User: The target is the bacterial flagellar basal-body rod protein FlgF.

Target sequence: MIRGIYTAAVSMMARKTQQEIIANNLANVNTAGYKRDRMQFRNTLDAKMLINQNPQVTPVEGVQTDFSQGRLSKTDDLYDFALETPGFFVIEGPNGRYYTRNGHFTLTESGELVAANGIPVLGESGPITLPEGKFSVNANGEIIVNNEVLNKFLVAQFQQPAQALRKVGNNLYEARQGTAQPEMVDGRIRQGYLESSNVNVVEEMVDMILAFRDFAANQKTIQTQDETLRRAVTDLGRV

Starting minibinder sequence: DSEEDNKMLEKLFKEEVETLEEIIEESKGHKHPEHAIMFHKRWIKMLEFLLKNPKFPKKLRKVMEKFLDLHKEFVNQ

Predicted structure:
Amino acid sequence: MIRGIYTAAVSMMARKTQQEIIANNLANVNTAGYKRDRMQFRNTLDAKMLINQNPQVTPVEGVQTDFSQGRLSKTDDLYDFALETPGFFVIEGPNGRYYTRNGHFTLTESGELVAANGIPVLGESGPITLPEGKFSVNANGEIIVNNEVLNKFLVAQFQQPAQALRKVGNNLYEARQGTAQPEMVDGRIRQGYLESSNVNVVEEMVDMILAFRDFAANQKTIQTQDETLRRAVTDLGRV
Amino acid sequence: DSEEDNKMLEKLFKEEVETLEEIIEESKGHKHPEHAIMFHKRWIKMLEFLLKNPKFPKKLRKVMEKFLDLHKEFVNQ
């Protein structure tokens, strides 16, 4: 009886959080480089005791970002880039460095390559500036003009990005205080492509169905346990 | 596979439509608690967003529009 009420209460809290995750993921299904949020389960002392008593229950710890790669889509925009490997583009903001998987960049009138809100994209030689005329970007992220390497995209890699990074809006990430500095790595970059969101609409809709079913079932579970208690008291009174 | 997924989803959402119809009928004449109202309001927002997406599967639109209307009916009771 008490386990049934506890399980229903845990499921109701998990369902509310899941509904919020579904809403946020769906809102960003068309956002280039977006990484979906998922429920994270963790084994704690209390969770282990609960799992041992009822192995069907898994406590929800919180929300974690799933950094798995989305599909690459050809856009034919010269200023669209996609990372084929783990890591992040590095953006130099007024309050420090930001990180993103969204390679939708634009060129300013002064030739500076910028992300959202005009924030400069960083290369190994500093902010990336492109001269007038033809340029290309090879798979190593090197920017080539007249057969010479002008600059190279920085690619930052975090060992545990879900722990190291927080979302700060505009599909940007910021390193949490006290985290180790990222390693600058040789990433693979594809010009003329964007990484799609890793949100899967079918999976989100299945989660919607499960969330609604759990809502309806938990209302009945609570009522049934209350009715069982009433019947037990009534039967004892007959004796 | 995508067609099979949509057929399965349509079937599943039809079941949830029926469940919500029962909930609405059983709750007629009762004042709804705030948390139930908020639950259905969040569903309304999600369903409206999904239905505005032009890539949303056409096969699922009818059942999802029905589901949306029922959530609105509950909130407006």
């Amino acid at each position: 009886m008490i386990r049934g009420i506890y399980t229903a209460a845990v499921s109701m809290m998990a369902r509310k959080t899941q509904q919020e995750i579904i809403a946020n993921n769906l809102a960003n299904v068309n956002t280039a480089g977006y990484k979906r949020d998922r429920m994270q389960f963790r084994n704690t002392l209390d969770a282990k005791m609960l799992i041992n008593q009822n192995p069907q229950v898994t406590p929800v710890e919180g929300v974690q970002t799933d950094f798995s790669q989305g599909r690459l889509s050809k856009t034919d925009d010269l200023y669209d880039f996609a990372l084929e490997t783990p890591g992040f583009f590095v953006i130099e903001g007024p309050n420090g460095r930001y990180y993103t998987r969204n390679g939708h960049f634009t060129l300013t009138e002064s030739g500076e390559l910028v992300a959202a809100n005009g924030i400069p994209v960083l290369g190994e030689s500093g902010p990336i500036t492109l001269p007038e005329g033809k340029f290309s970007v090879n798979a190593n992220g090197e920017i080539i003009v007249n057969n010479e390497v002008l600059n190279k995209f920085l690619v930052a890699q975090f060992q545990q990005p879900a722990q190291a990074l927080r979302k700060v809006g505009n599909n940007l990430y910021e390193a949490r205080q006290g985290t180790a500095q990222p390693e600058m790595v040789d990433g693979r970059i594809r010009q003329g492509y964007l990484e799609s969101s890793n949100v899967n609409v079918v999976e989100e809709m299945v989660d919607m169905i499960l969330a609604f079913r759990d809502f309806a079932a938990n209302q009945k579970t609570i009522q049934t346990q209350d009715e069982t208690l009433r019947r037990a008291v009534t039967d004892l009174g007959r004796v | 596979d995508s067609e099979e997924d949509n057929k399965m989803l349509e079937k599943l959402f039809k079941e949830e439509v029926e469940t919500l119809e029962e909930i609405i009928e059983e709750s007629k004449g009762h004042k709804h608690p705030e948390h139930a109202i908020m639950f259905h309001k969040r569903w309304i927002k999600m369903l409206e967003f999904l239905l505005k997406n032009p890539k949303f599967p056409k096969k699922l639109r009818k059942v999802m529009e029905k589901f949306l209307d029922l959530h609105k009916e509950f909130v407006n009771q």

Model: All structures and outcomes here are computed rather than measured, with each change judged by how a model rates the predicted interface.

User: E16A in the binder: keep or toss, binding-wise?

Model: Keep; predicted binding improves, and this mutant becomes the reference. Glu16, in the binder's first helix, lies against the target's Ile209, Phe212 and Arg213 and forms a salt bridge with that arginine. Alanine retains only the Phe212 contact, and binder Glu15 loses its own bridge to Arg213. Meanwhile, binder Leu9 reaches target Val206, and binder Trp43 reaches target Ile209. A small side chain may let the helices settle against this hydrophobic surface, which seems to outweigh the lost charge pairs.

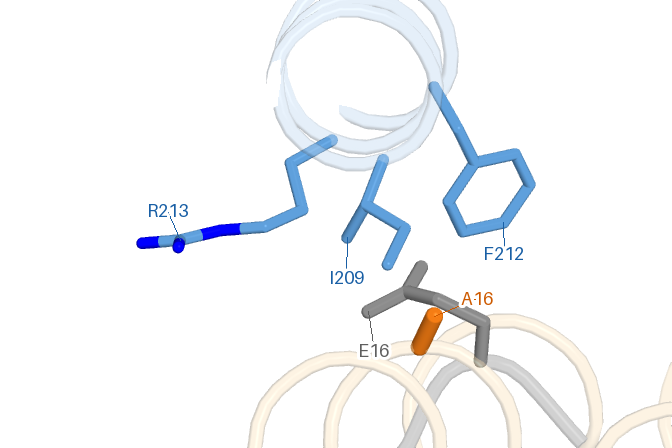
E16A is shown with target Ile209, Phe212 and Arg213, with the old side chain in gray, the new one in orange and the target's residues in blue. These views use one predicted model apiece and draw its polar contacts as dashes; a bond that most other predictions lack is treated as absent in the text.

User: Can you tell me whether L12T improves the binder's affinity for the target?

Model: No, predicted affinity drops, so Leu12 stays. From the first helix, this leucine covers the target's Val206 and Ile209, while threonine reaches only Ile209. The contacts just gained by binder Leu9 and Trp43 also disappear, although binder Met46 picks up target Ile22. Threonine is shorter and partly polar, and probably covers this greasy patch less well.

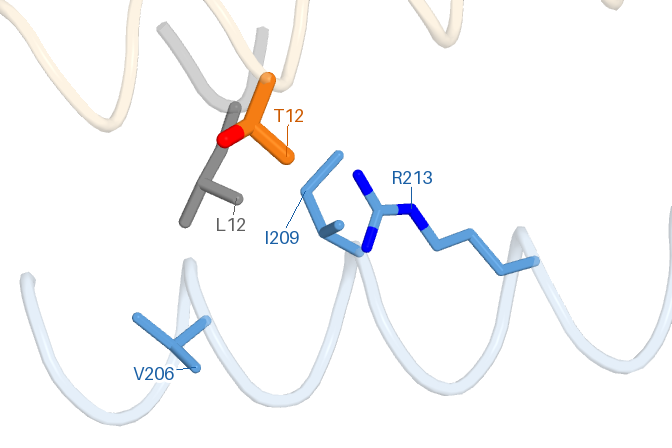
L12T is shown with target Val206, Ile209 and Arg213.

User: Is binding better after H35M, or not?

Model: Better, yes, in the prediction, and the reference now carries E16A and H35M. His35, in the binder's second helix, rests on the target's Met12 and Phe215. Methionine keeps both and adds target Met13. Binder Phe39 also gains target Lys16, while binder Leu20 eases off target Phe212. A flexible, nonpolar chain plausibly fits among these methionines and the aromatic ring better than a polar imidazole does.

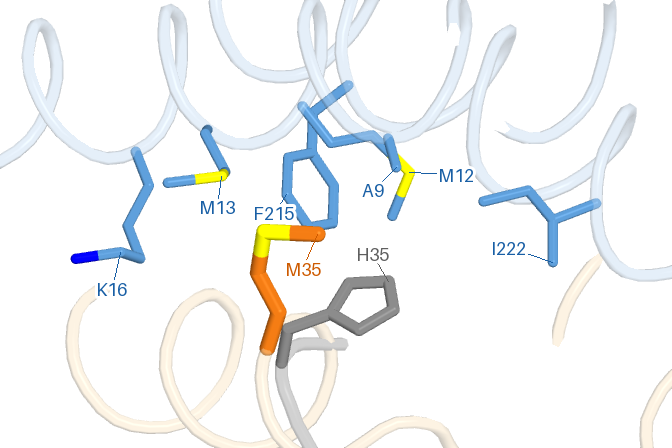
H35M is shown with target Ala9, Met12, Met13, Lys16, Phe215 and Ile222.

User: Keep or toss M64D, as far as binding goes?

Model: Toss; modelled binding worsens. Met64, in the binder's third helix, only grazes the target's Met205, and aspartate does the same, so the contacts don't explain the drop. A charge may be costly beside this nonpolar surface, or the methionine may help hold the binder's own helices together.

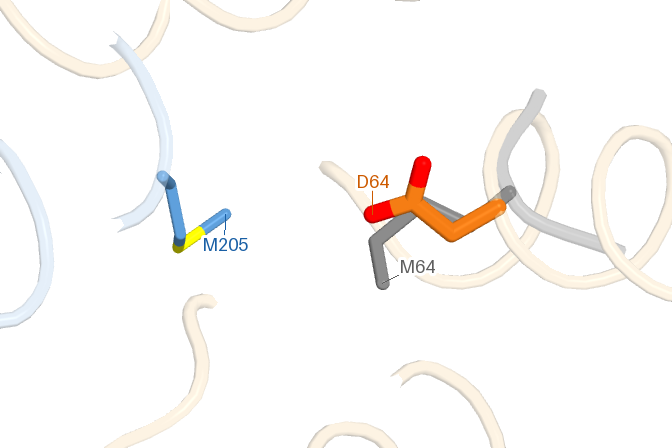
M64D is shown with target Met205.

User: Does A16M improve affinity?

Model: No, predicted affinity drops sharply, and Ala16 remains. Methionine adds the target's Ile209 to alanine's contact with Phe212, but the surrounding interface shifts. Binder Leu9 and Leu12 both lose target Val206, and binder Glu22 loses its salt bridge to target Lys220. New contacts from binder Phe13, Pro33 and Phe39 evidently don't compensate. Since both glutamate and methionine fare worse than alanine, the likely issue is size: a long side chain may prop the first helix away from its best position.

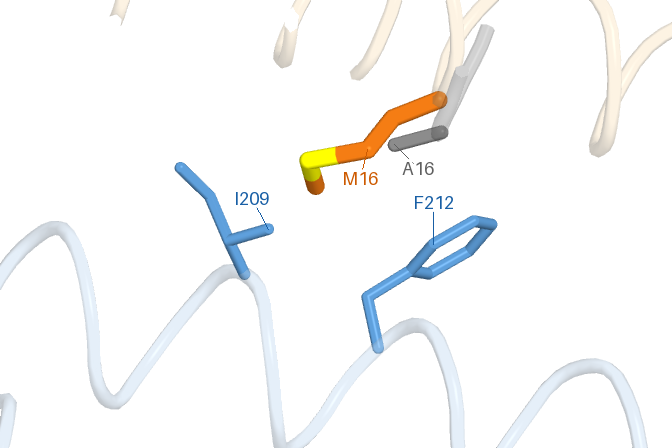
A16M is shown with target Ile209 and Phe212.

User: And after L20Q, is binding better or not?

Model: Not better; it is predicted to be essentially unchanged, so the reference keeps Leu20. This first-helix leucine only brushes the target's Phe212 in the reference, whereas glutamine lies more fully against the ring. The closer contact brings no clear benefit, perhaps because it comes with a polar amide beside a hydrophobic residue.

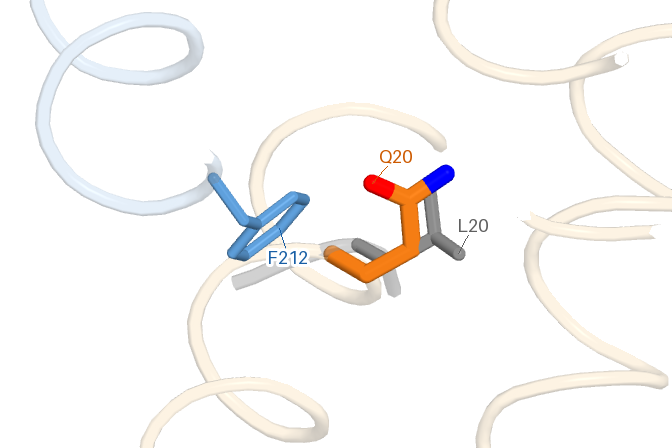
L20Q is shown with target Phe212.

User: R42W: keep or toss?

Model: Toss; binding is expected to worsen. Arg42, in the binder's second helix, lies along the target's Gln19 and forms a salt bridge with its Glu20. Tryptophan gives up both and leans on target Lys16. Binder Met35 loses target Met13 and Phe215, binder Phe39 trades target Lys16 for Met12, and binder Pro33 gains target Ile222 and Asp226. Losing the charge pair and disturbing the packing around Met35 could both contribute.

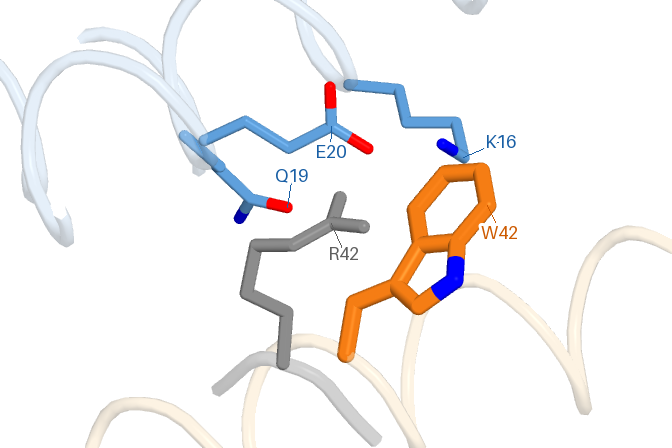
R42W is shown with target Lys16, Gln19 and Glu20.

User: Can you tell me whether F74S raises affinity?

Model: No, computed affinity falls, and Phe74 is retained. Near the end of the binder's third helix, it has only a glancing contact with the target's Gln219, and serine has no consistent contact. More happens at a distance: binder Leu9 and Leu12 lose target Val206, and binder Met35 loses target Phe215, while binder Leu20, His40 and Leu50 gain contacts. The large ring may therefore act indirectly, supporting the shape of the binder.

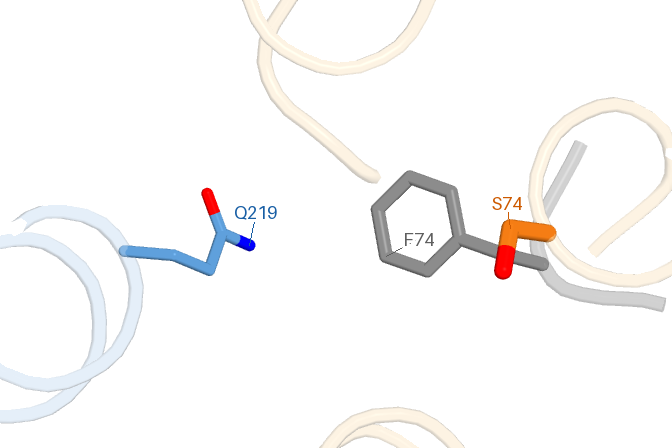
F74S is shown with target Gln219.

User: Is binding better with E15D?

Model: Not better; the prediction is about the same, and Glu15 stays. This first-helix residue of the binder has had no stable target contact since its bridge to the target's Arg213 went with E16A. Aspartate makes none either, so shortening the side chain while keeping its charge leaves the interface much as it was.

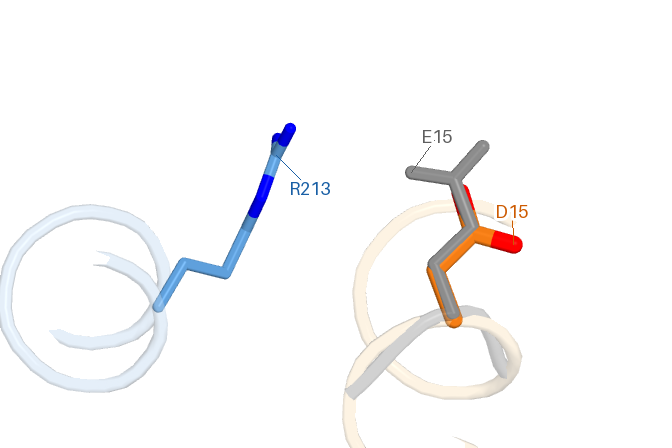
E15D is shown with target Arg213.

User: For binding, do we keep or toss W43L?

Model: Keep; predicted binding improves, and W43L joins E16A and H35M in the reference. Trp43, in the binder's second helix, touches the target's Met208, Ile209 and Phe212. Leucine lets go of Ile209 but holds the others. Around it, binder Phe13 gains target Met208, binder Leu20 regains target Phe212, and binder Phe39 reaches target Arg15, though binder Leu9 loses target Val206. Removing the bulky indole seems to give the neighbors room to close in.

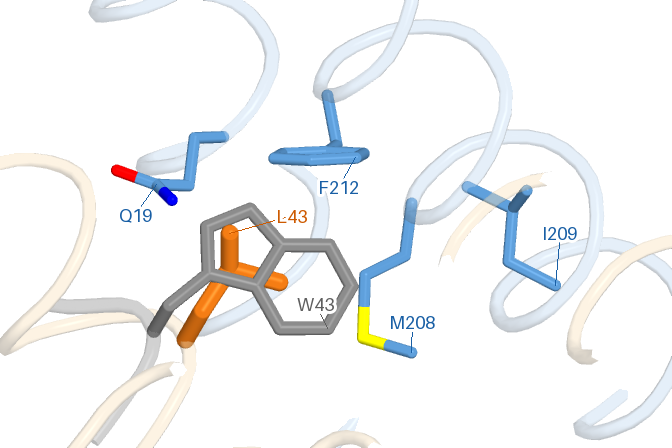
W43L is shown with target Gln19, Met208, Ile209 and Phe212.

User: Does L43S, at the same position, improve affinity?

Model: No, modelled affinity is about steady, so Leu43 carries forward. Serine gives up leucine's packing against the target's Met208 and Phe212 and instead makes a hydrogen bond to its Gln19. That bond may offset the lost packing. With such different residues performing alike, the earlier gain probably owes more to shedding tryptophan's bulk than to anything special about leucine.

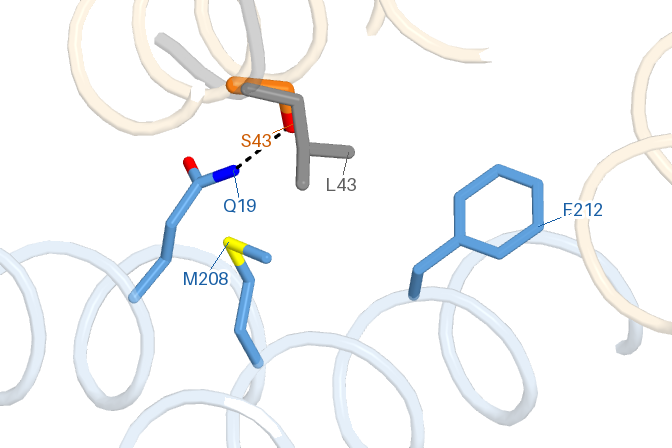
L43S is shown with target Gln19, Met208 and Phe212.

User: Is binding better after P54F, or not?

Model: Not better; predicted binding hardly moves, and the reference keeps Pro54. The proline sits in the loop between the binder's second and third helices, with no lasting hold on the target. Phenylalanine reaches the target's Val29 and Val201. The contacts alone don't explain why this fails to help, though giving up proline's stiffness in the loop might cancel a small gain.

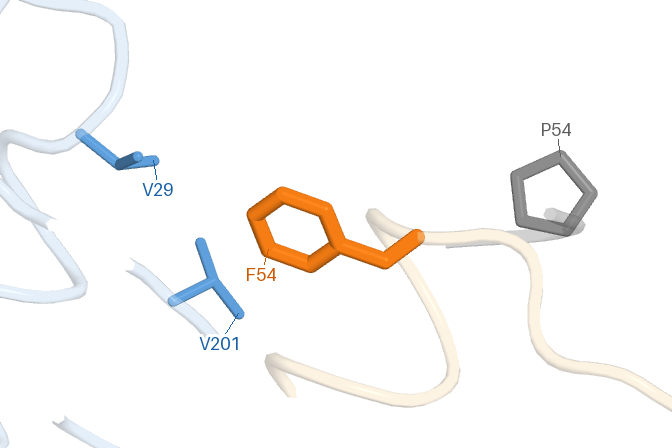
P54F is shown with target Val29 and Val201, with the old binder laid onto the new pose.

User: R42F: keep or toss, binding-wise?

Model: Toss; computed binding worsens. Binder Arg42 pairs with the target's Glu20, despite lying near the like-charged Lys16. Phenylalanine removes that repulsion, still touches target Gln19 and Glu20, and adds Ala23, but it cannot form the salt bridge. Binder Phe39 also loses a backbone hydrogen bond to target Gln19, while binder Leu43 comes to rest on that residue. Both aromatic replacements lose the bridge and fare worse, which suggests that this polar stretch values the charge pair above extra packing.

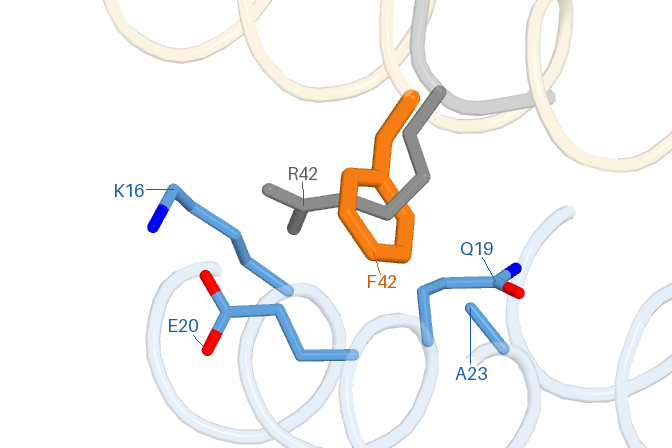
R42F is shown with target Lys16, Gln19, Glu20 and Ala23.

User: Can you tell me whether D5N improves affinity?

Model: No, affinity is expected to hold roughly steady, so Asp5 stays. Early in the binder's first helix, aspartate and asparagine both lie against the target's Val202. They are similar in shape, and valine offers no charge to pair with, which may be why neutralizing this position matters so little.

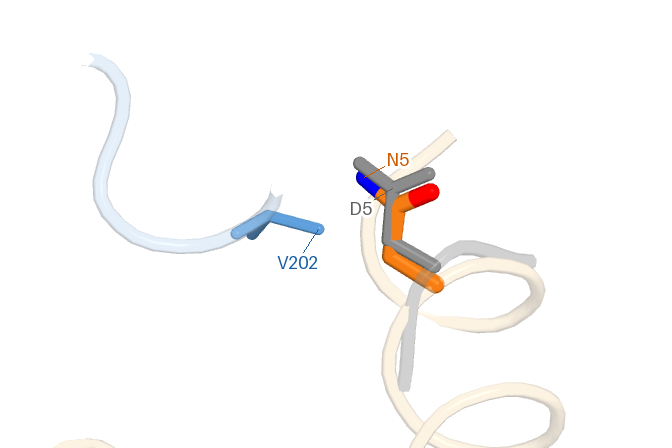
D5N is shown with target Val202.

User: Is binding better after E26N?

Model: Not better; it is about the same in the prediction, and Glu26 is retained. Toward the end of the binder's first helix, the glutamate only skims the target's Lys220 and Gln223, and asparagine skims just Gln223. Binder Met8 picks up target Val206, with no evident benefit. The glutamate has no firm salt bridge to lose, so its charge appears to count for little.

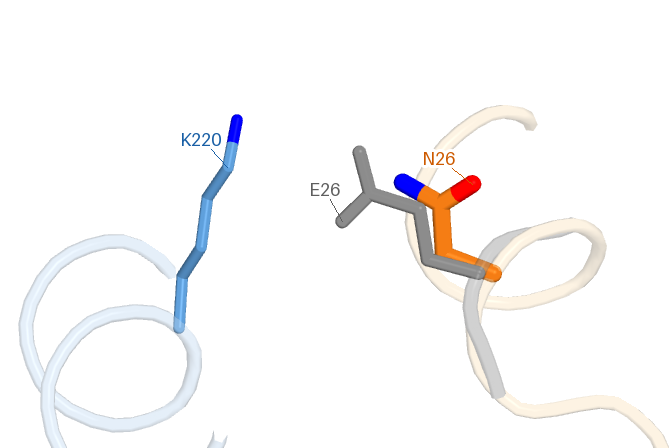
E26N is shown with target Lys220.

User: Which design is best overall, and what does this target want from a binder?

Model: The best is the reference carrying E16A, H35M and W43L, which is predicted to bind far better than the start, with a confidently modelled interface.

Final sequence: DSEEDNKMLEKLFKEAVETLEEIIEESKGHKHPEMAIMFHKRLIKMLEFLLKNPKFPKKLRKVMEKFLDLHKEFVNQ

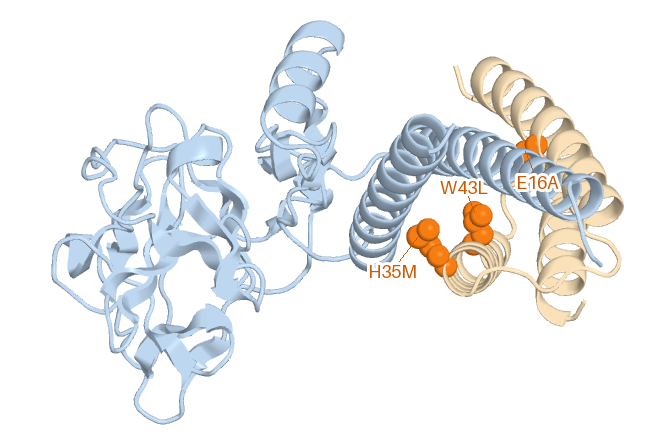
The whole final complex is shown with the target in pale blue, the binder in pale orange and the side chains that differ from the start as orange spheres.

The predictions favor close, nonpolar coverage of the target's helical face from Val202 to Phe215. Binder Leu9, Leu12 and Phe13 cover the stretch from Val202 to Ile209, while binder Ala16, Thr19, Leu20, Phe39, Leu43, Phe67 and His71 surround target Phe212. Binder Met46, Phe49 and Leu50 extend the interface over target Leu26. Many of these positions were never varied, so their roles rest on modelled contacts alone.

Among the binder positions tested, the predictions favor leucine over threonine at 12, a small side chain at 16, and something less bulky than tryptophan at 43, whether leucine or serine. They also favor methionine at 35, against target Met12, Met13 and Phe215, and arginine at 42, paired with target Glu20.

They argue against long side chains at 16, aromatic rings at 42, and small polar or charged replacements for binder Met64 and Phe74, even though those residues make little contact in the mutants' references. The changes tried at binder positions 5, 15, 20, 26 and 54 make little predicted difference. Overall, the predictions favor side chains sized to let the whole binder sit snugly, over those that simply touch more of the target.